Tuning a minibinder against an N-acetyltransferase

The surface this binder covers on a Limosilactobacillus N-acetyltransferase has two distinct parts. One is a helix bearing small alanines and a glutamate, followed by a loop with polar side chains. The other is a strand and loop rich in prolines and aromatic rings, with charged residues close by.

Target sequence: MAINFRRARPDDLHAIVAIFNESVDLPINDEVELVTPASRREWLAAFNDDFPLWVAEQDKRVVAWCGLEPFYPHPAYRFTAEISIYVGRPAQGQGIGRRFLSLVDQQVQARLPIRTIVAYIYQGNQASQHLFATAGFTHWGRLHQVANLNGKFHDLLIYGKTY

Starting minibinder, 75 residues: GVSLRFPGPATEEGVPLSFKRGKEVVLVGLYPSLEEARAFLRRARALAPPEDRREFDAQARWIEASVAKALRFRR

Predicted complex (target, then binder):
Amino acid sequence: MAINFRRARPDDLHAIVAIFNESVDLPINDEVELVTPASRREWLAAFNDDFPLWVAEQDKRVVAWCGLEPFYPHPAYRFTAEISIYVGRPAQGQGIGRRFLSLVDQQVQARLPIRTIVAYIYQGNQASQHLFATAGFTHWGRLHQVANLNGKFHDLLIYGKTY
Amino acid sequence: GVSLRFPGPATEEGVPLSFKRGKEVVLVGLYPSLEEARAFLRRARALAPPEDRREFDAQARWIEASVAKALRFRR
Repeated sequence: MAINFRRARPDDLHAIVAIFNESVDLPINDEVELVTPASRREWLAAFNDDFPLWVAEQDKRVVAWCGLEPFYPHPAYRFTAEISIYVGRPAQGQGIGRRFLSLVDQQVQARLPIRTIVAYIYQGNQASQHLFATAGFTHWGRLHQVANLNGKFHDLLIYGKTY
Repeated sequence: GVSLRFPGPATEEGVPLSFKRGKEVVLVGLYPSLEEARAFLRRARALAPPEDRREFDAQARWIEASVAKALRFRR
């Protein structure tokens, strides 16, 4: 069935959280416990026209999401965003991540104030590394053992793209 | 000109926000929620010169998007 891309709405909260929770406790997600919809209500509400969150719908069901957040809370960084992409397991392998990155490129070119996008990717997350590399992101750095997930240290890769 | 700022890191007490008009700090405080940060932004906007409001609104959208992230990182 066709996949529609649109801005997220408040009603998408439970689906967004459910998709995020599919990867909790894996070395691709910061969280080691399930998050609740209540804990993410303010987070979802904070996205706006300059720092948007999109969802992908299939059969009227949200199956993936992509968000752009400020990189760091200081005005010097206001033109830099951190990107997150989550695709629900049943929808994986359909090119949805690639389509989100094409949408992001289009939005930056057309209207967003963002000129630099950074992706933080765990070393073990080869699918995301491939996705971002094929979308024109390049490897900018590697932070050694900065994350501890369930007692194990992990390296964090930095992929970036400038416009 | 106008300037919206995070003058320090988020804490358990909230996100520190300030509003400057030129070099004058006009508003400053700690805001524990998105709702309170939005109230701060409304107050600051009313104090911004009309000619600066387009730039204020762009900065405000950045602040608004940043608040939930800053509060989450506090936790």

Every structure and binding outcome here comes from computation, not experiment.

At the start, the binder's second helix supplies most of the interface through R61, W62, A65, K69 and R72. L34 and R38 on its first helix meet the target's helix, and F6 reaches from a loop to the target's P73. Each round applies mutations to the best design so far and is judged against it.

Round 1. The binder's second helix takes S66Q and K69M. Predicted engagement of the target wanes sharply, and the variant has no reliable placement. Binder K69 forms a salt bridge with the target's E82 and a hydrogen bond to its P70 backbone, and a methionine side chain can do neither. That is a plausible cause, although the larger glutamine at 66, beside target P70, may contribute.

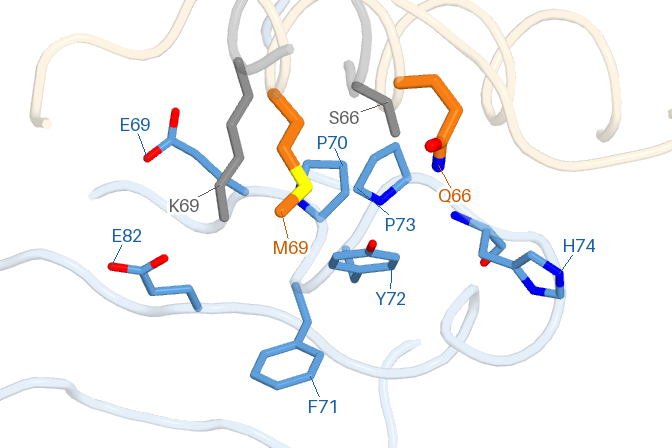
K69M and S66Q, with old side chains in gray, new ones in orange, and target residues including E69, P70 and E82 in blue. Throughout, dashed lines are the polar contacts of just the one model drawn; some don't hold up in repeat predictions, and the text doesn't count them.

Round 2. When V28Q in the third strand and L34F in the first helix are introduced, the modelled complex is tighter, and both carry forward. Like leucine, F34 rests against the target's E42, A45 and A46, though a backbone hydrogen bond to E42 disappears. Position 28 makes no lasting contact in either form, so the contacts do not explain the gain.

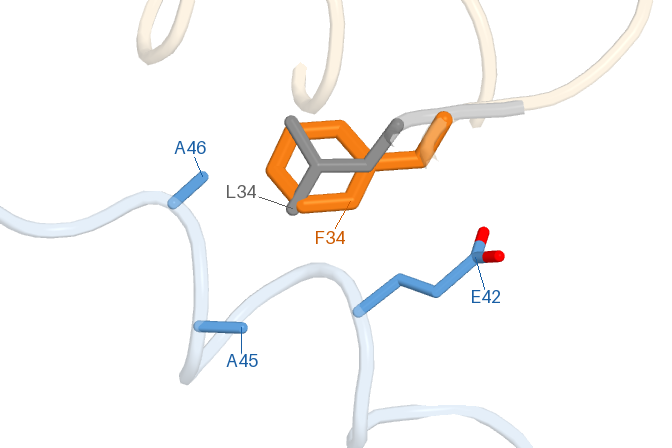
L34F beside target residues E42, A45 and A46.

Round 3. With W62Y and S66E in the second helix, the binder is expected to bind far less tightly. No convincing complex emerges. Binder W62 nestles among the target's F51, P70, P73, H74, P75 and R78, a ring-rich patch that suits a broad, flat side chain. Tyrosine probably covers it less well, while glutamate at 66 would put a charge beside the same prolines.

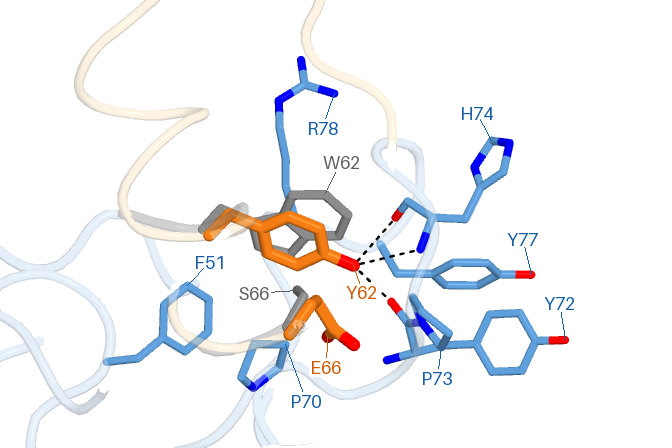
W62Y and S66E with target residues including F51, P70, P73 and R78.

Round 4. If R61Y and W62E go ahead, the best design so far is predicted to remain much the better binder. The variant's position is uncertain. Binder R61 lies against the target's N48 and makes a salt bridge with its D50, which neutral tyrosine cannot reproduce. Glutamate at 62 replaces a large aromatic surface with a small charged one. Either loss might be enough.

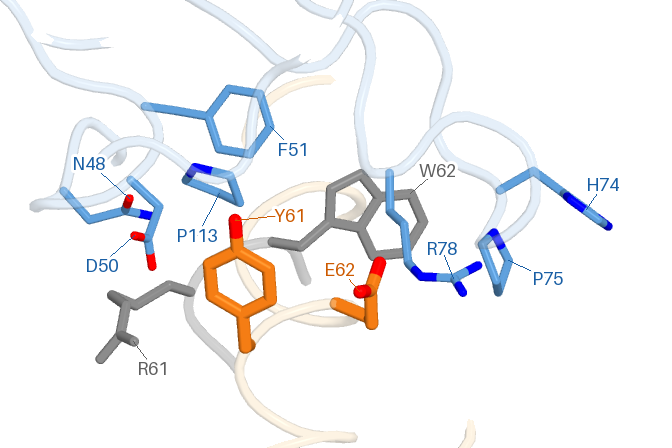
R61Y and W62E with target residues including N48, D50, F51 and R78.

Round 5. Next come R61W and E64I, both on the second helix. Computed engagement drops steeply, leaving no dependable binding mode. Tryptophan also lacks the charge to pair with the target's D50, a likely cost. Binder E64 only grazes the target's A46 and N48, but its replacement could share the blame.

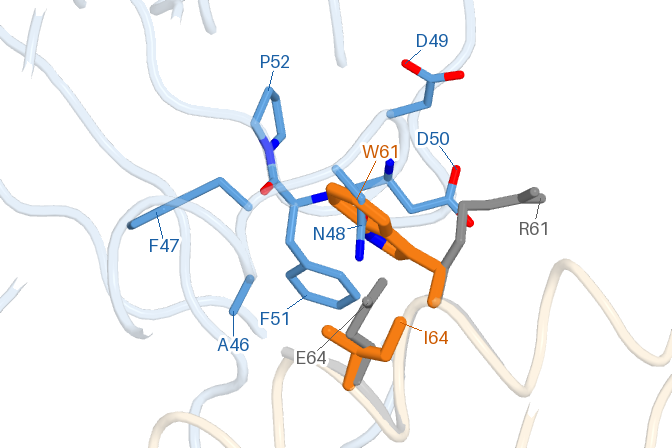
R61W and E64I laid onto the earlier design's pose, near target A46, N48 and D50.

Round 6. When F34R and S66M are introduced, the predicted complex is far weaker, with no settled arrangement. Binder F34 covers the target's A45 and A46, whose methyl groups offer little to a charged arginine, even with target E42 nearby. Methionine may also be too bulky where binder S66 skims the target's P70 and P73.

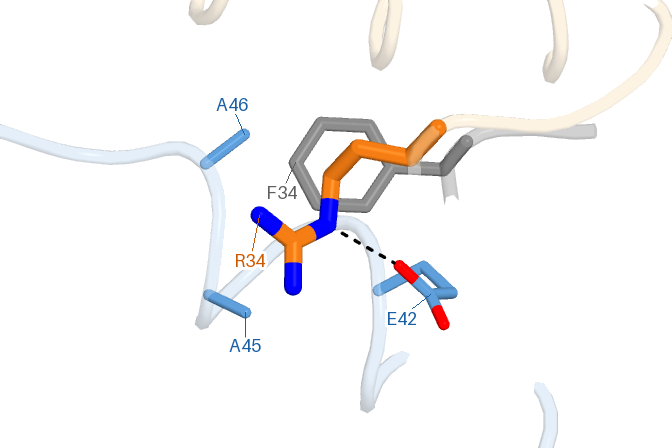
F34R beside target residues E42, A45 and A46.

Round 7. With F34W and K69H, the binder is expected to bind less tightly. Tryptophan keeps phenylalanine's contacts with the target's E42, A45 and A46. Histidine, however, only brushes the target's E69, giving up lysine's salt bridge to E82 and hydrogen bond to the P70 backbone. The shorter, mostly neutral side chain at 69 looks the likelier cause.

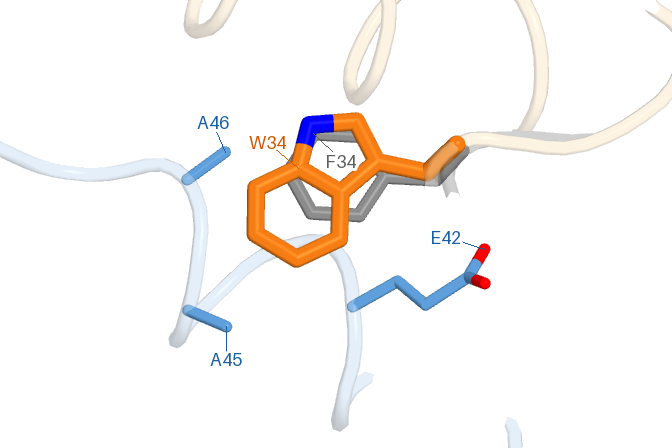
F34W beside target residues E42, A45 and A46.

Round 8. If A65K and A68G are made in the second helix, the best design so far stays well ahead in predicted binding. The variant cannot be placed with confidence. Binder A65 tucks against the target's F51 and P70, where a long, charged lysine probably fits poorly. Binder A68 has only faint contact with the target, but glycine there could loosen the helix.

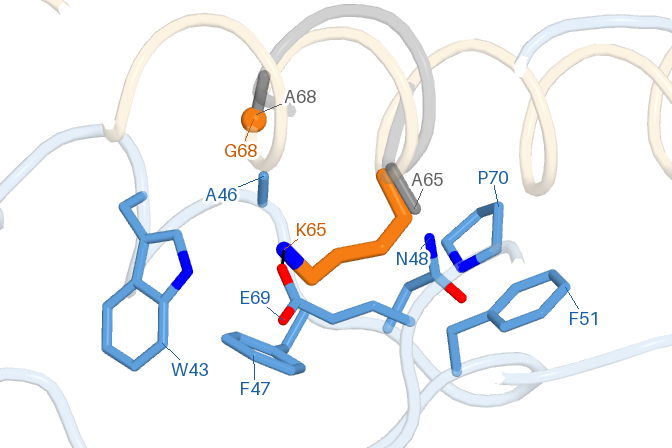
A65K and A68G with target residues including W43, A46, F51 and P70.

Round 9. F6Y changes a binder loop, and F34L restores the original leucine. Predicted engagement intensifies, and both mutations are kept. Y6 leans on the target's P73 as phenylalanine does, and L34 regains its backbone hydrogen bond to target E42. Elsewhere, binder E64 gains a hydrogen bond to target N48, while binder K69 loses its bond to target P70 and binder R72 leaves target W43. With such mixed shifts, neither mutation earns the credit alone.

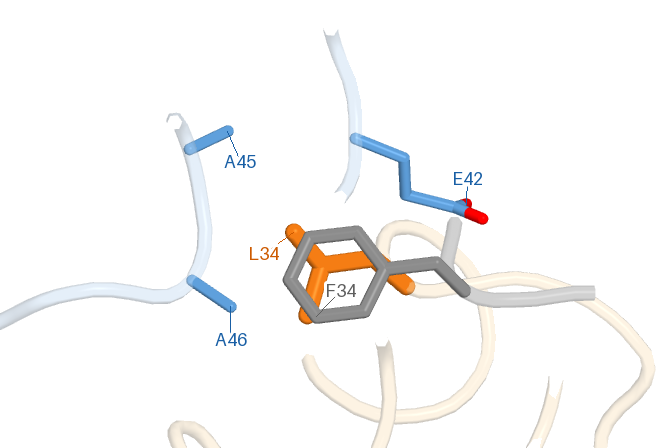
F34L beside target residues E42, A45 and A46.

Round 10. When S66A and V67R enter the second helix, the modelled complex is much weaker and its geometry unresolved. Beforehand, binder S66 hardly reaches the target's P70, and V67 has no consistent partner. These contacts offer no explanation for so large a fall.

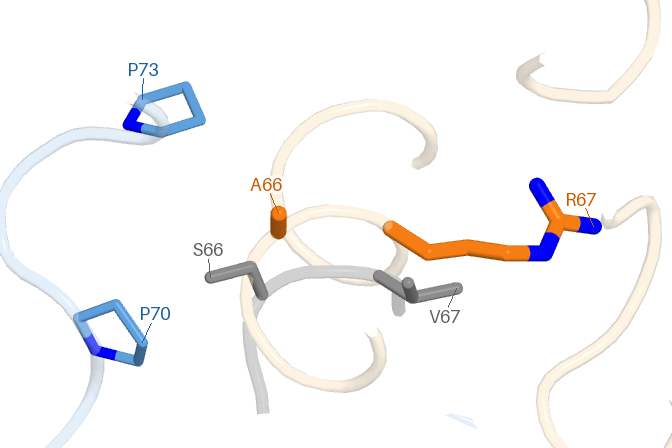
S66A and V67R laid onto the earlier design's pose, with target P70 and P73.

Round 11. With L34A, E64G and A68K, the binder is expected to bind far less tightly, and it finds no clear seat. Alanine at 34 removes much of the side chain covering the target's helix. Glycine cannot make E64's hydrogen bond to target N48, and lysine adds bulk where binder A68 meets target E42. Any of these could matter.

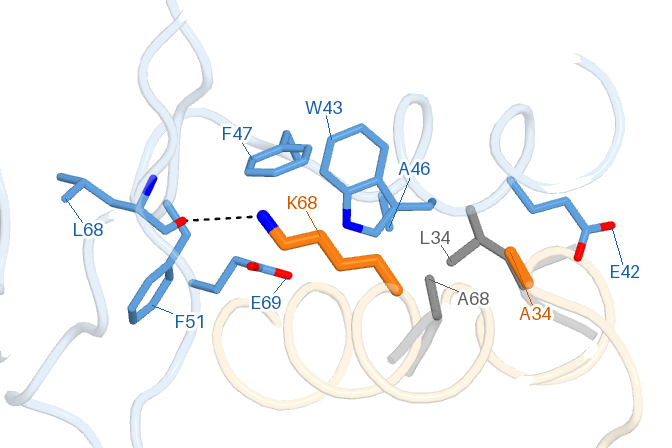
L34A and A68K with target residues including E42, W43 and A46.

Round 12. If S66A is paired with F73W, in the binder's closing loop, the best design so far is predicted to bind much better than the variant. No trustworthy complex forms. Binder S66 is only lightly in touch with target P70, and F73 has no stable contact, so the cause is unclear.

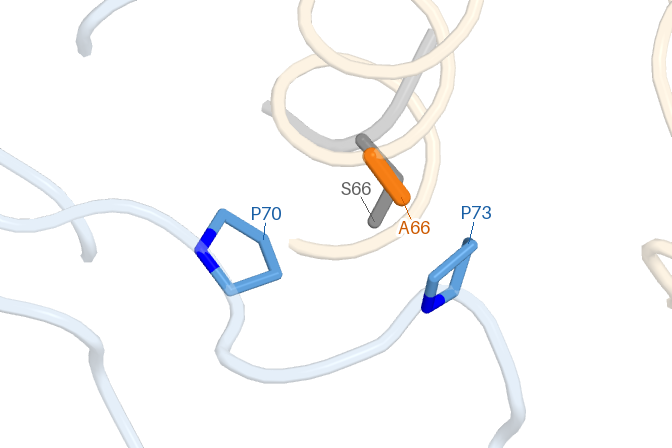
S66A beside target residues P70 and P73.

Round 13. E64M and S66M put methionines on the second helix. Modelled engagement falls away sharply, with no well-defined placement. Binder position 64 loses the carboxylate that can hydrogen-bond to target N48, and position 66 again receives a long side chain that may crowd target P70.

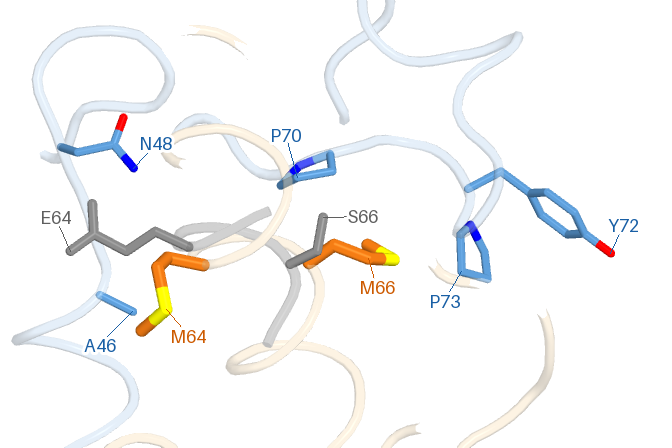
E64M and S66M with target residues including A46, N48, P70 and P73.

Round 14. When L30I and Y31V in the third strand join V67R, the predicted complex is tighter, and all three carry forward. The strand positions make no steady contact before or after, but R67 forms a salt bridge with the target's E42, which valine cannot do. Binder E55 now pairs with target R78, binder S66 settles against target P70, and binder K69 recovers its hydrogen bond to that proline's backbone. A like-charge encounter between binder R72 and target R40 disappears, as does binder E64's bond to target N48. Better charge matching plausibly helps, though round 10 suggests that V67R depends on its companions.

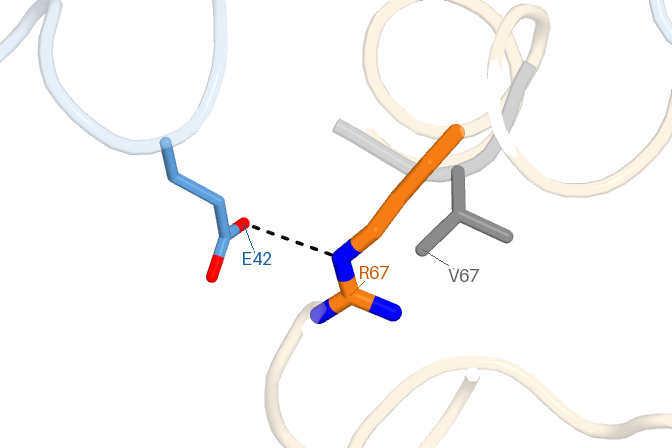
V67R beside target residue E42.

Round 15. With E64Q and K69D, the binder is expected to bind much more weakly, and its position becomes uncertain. Aspartate reverses the charge that pairs with target E82 and cannot donate lysine's hydrogen bond to target P70. Binder E64 has only glancing contacts by now, making position 69 the stronger suspect.

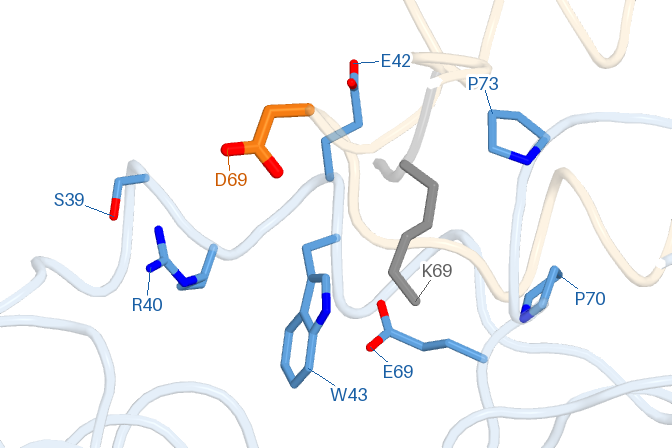
K69D laid onto the earlier design's pose, with target residues including E69, P70 and P73.

Round 16. If Y6F and A65P go ahead, the best design so far keeps a wide predicted lead. The variant has no credible docking arrangement. Phenylalanine at 6 contacts target P73 in earlier designs, so suspicion falls on proline, which could kink the second helix just where A65 meets the target's F51 and P70.

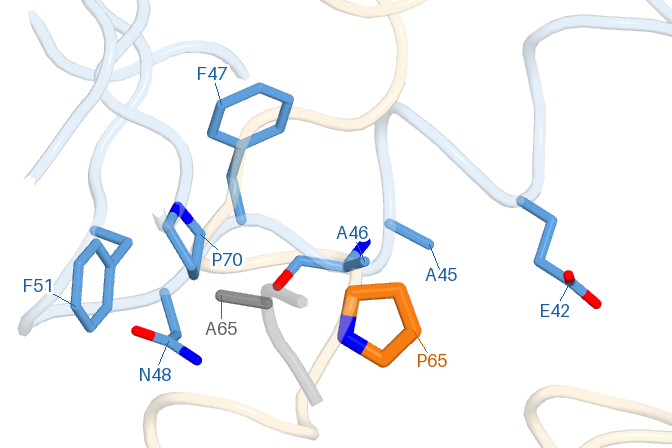
A65P laid onto the earlier design's pose, with target residues including A46, F51 and P70.

Round 17. R38K, R61F and E64D alter both helices. Computed engagement weakens greatly, without a reliable bound structure. Phenylalanine at 61 cannot keep the salt bridge to target D50, echoing the other aromatic replacements there. Lysine may also miss binder R38's hydrogen bond to the target's A45 backbone, and the effect of shortening E64 cannot be separated.

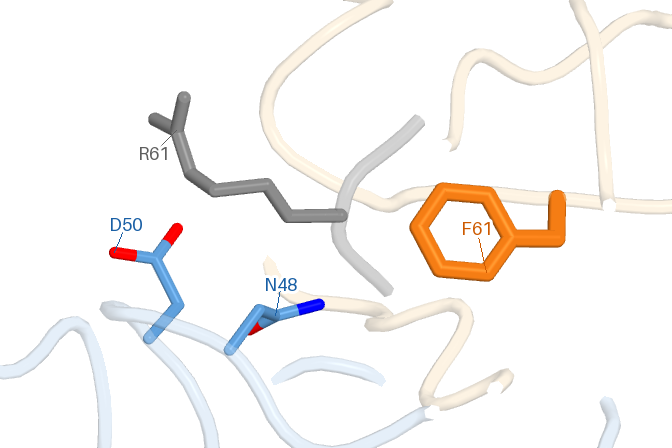
R61F laid onto the earlier design's pose, beside target N48 and D50.

Round 18. When R5D in the first strand is introduced with S66A, the modelled complex is tighter, and both are kept. Binder D5 sits against the target's P75, which arginine only grazes, while binder Y6 loses contact with target P73. A66 maintains serine's contact with target P70. Alanine suits both a helix and a nonpolar neighbour, but it also appears in the losses of rounds 10 and 12, so the gain may depend on R5D or on the mutations from round 14.

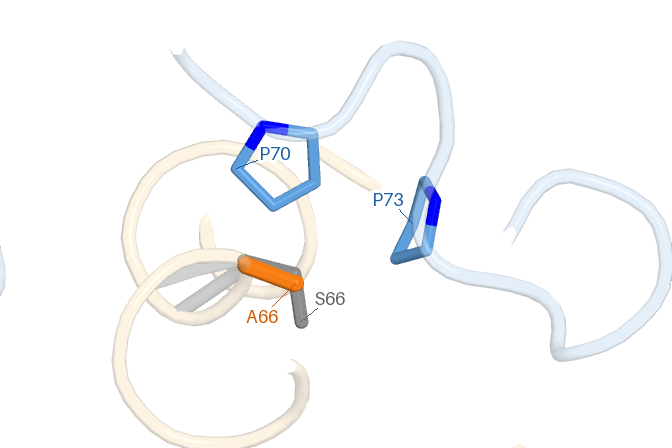
S66A with the target's P70 and P73.

Round 19. With L34M in the first helix and E55Q in the second, the binder is expected to bind far less tightly. No firm placement remains. Glutamine removes the charge behind binder E55's salt bridge to target R78, and flexible methionine may fit the target's E42, A45 and A46 less well than leucine. Either could contribute.

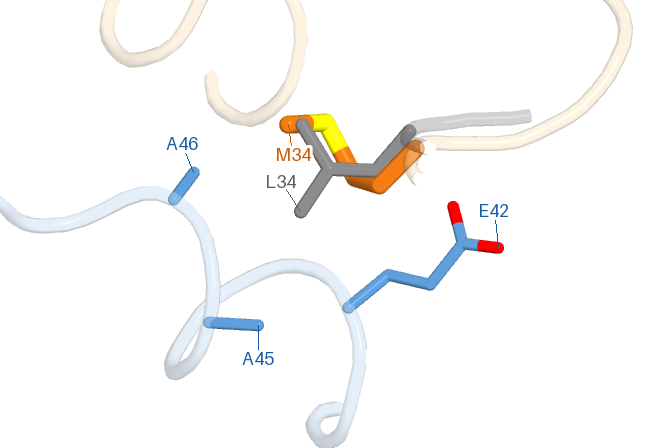
L34M beside target residues E42, A45 and A46.

The best design overall comes from round 18 and is predicted to bind far better than the start. It carries R5D, F6Y, V28Q, L30I, Y31V, S66A and V67R.

Final sequence: GVSLDYPGPATEEGVPLSFKRGKEVVLQGIVPSLEEARAFLRRARALAPPEDRREFDAQARWIEAARAKALRFRR

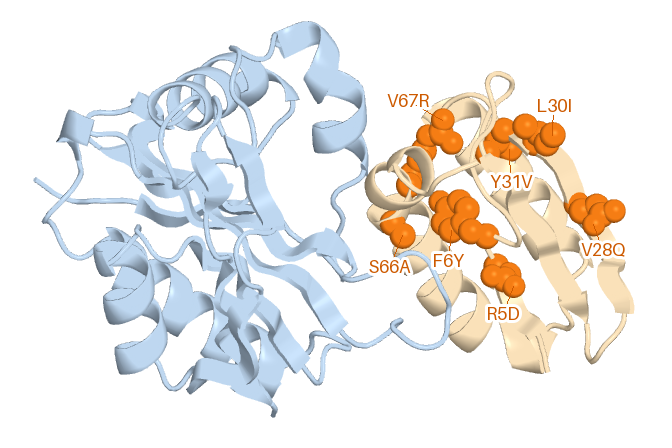
The final complex, with the target in pale blue, the binder in pale orange, and side chains that differ from the start as orange spheres.

What does this target want from a binder? Because the mutations come in groups, the preferences at single positions are inferences. The predictions favor a helix that lays a broad tryptophan, W62, into the patch around the target's F51, P70, P73 and P75. Beside it they favor small residues: alanine at 65, and alanine or serine at 66. Binder D5, Q59 and F73 extend this contact to the target's P75, R78 and Y72 respectively. Over the target's helix, leucine or phenylalanine serves at binder position 34, with R38 bonding to the backbone of target A45.

Around that core, the predictions favor complementary charges: binder R61 with target D50, binder K69 with target E82, binder E55 with target R78 and, in a suitable background, binder R67 with target E42. They disfavor designs that remove the charge at 55, 61 or 69, shrink W62, put long side chains at 65 or 66, or introduce proline or glycine into the second helix.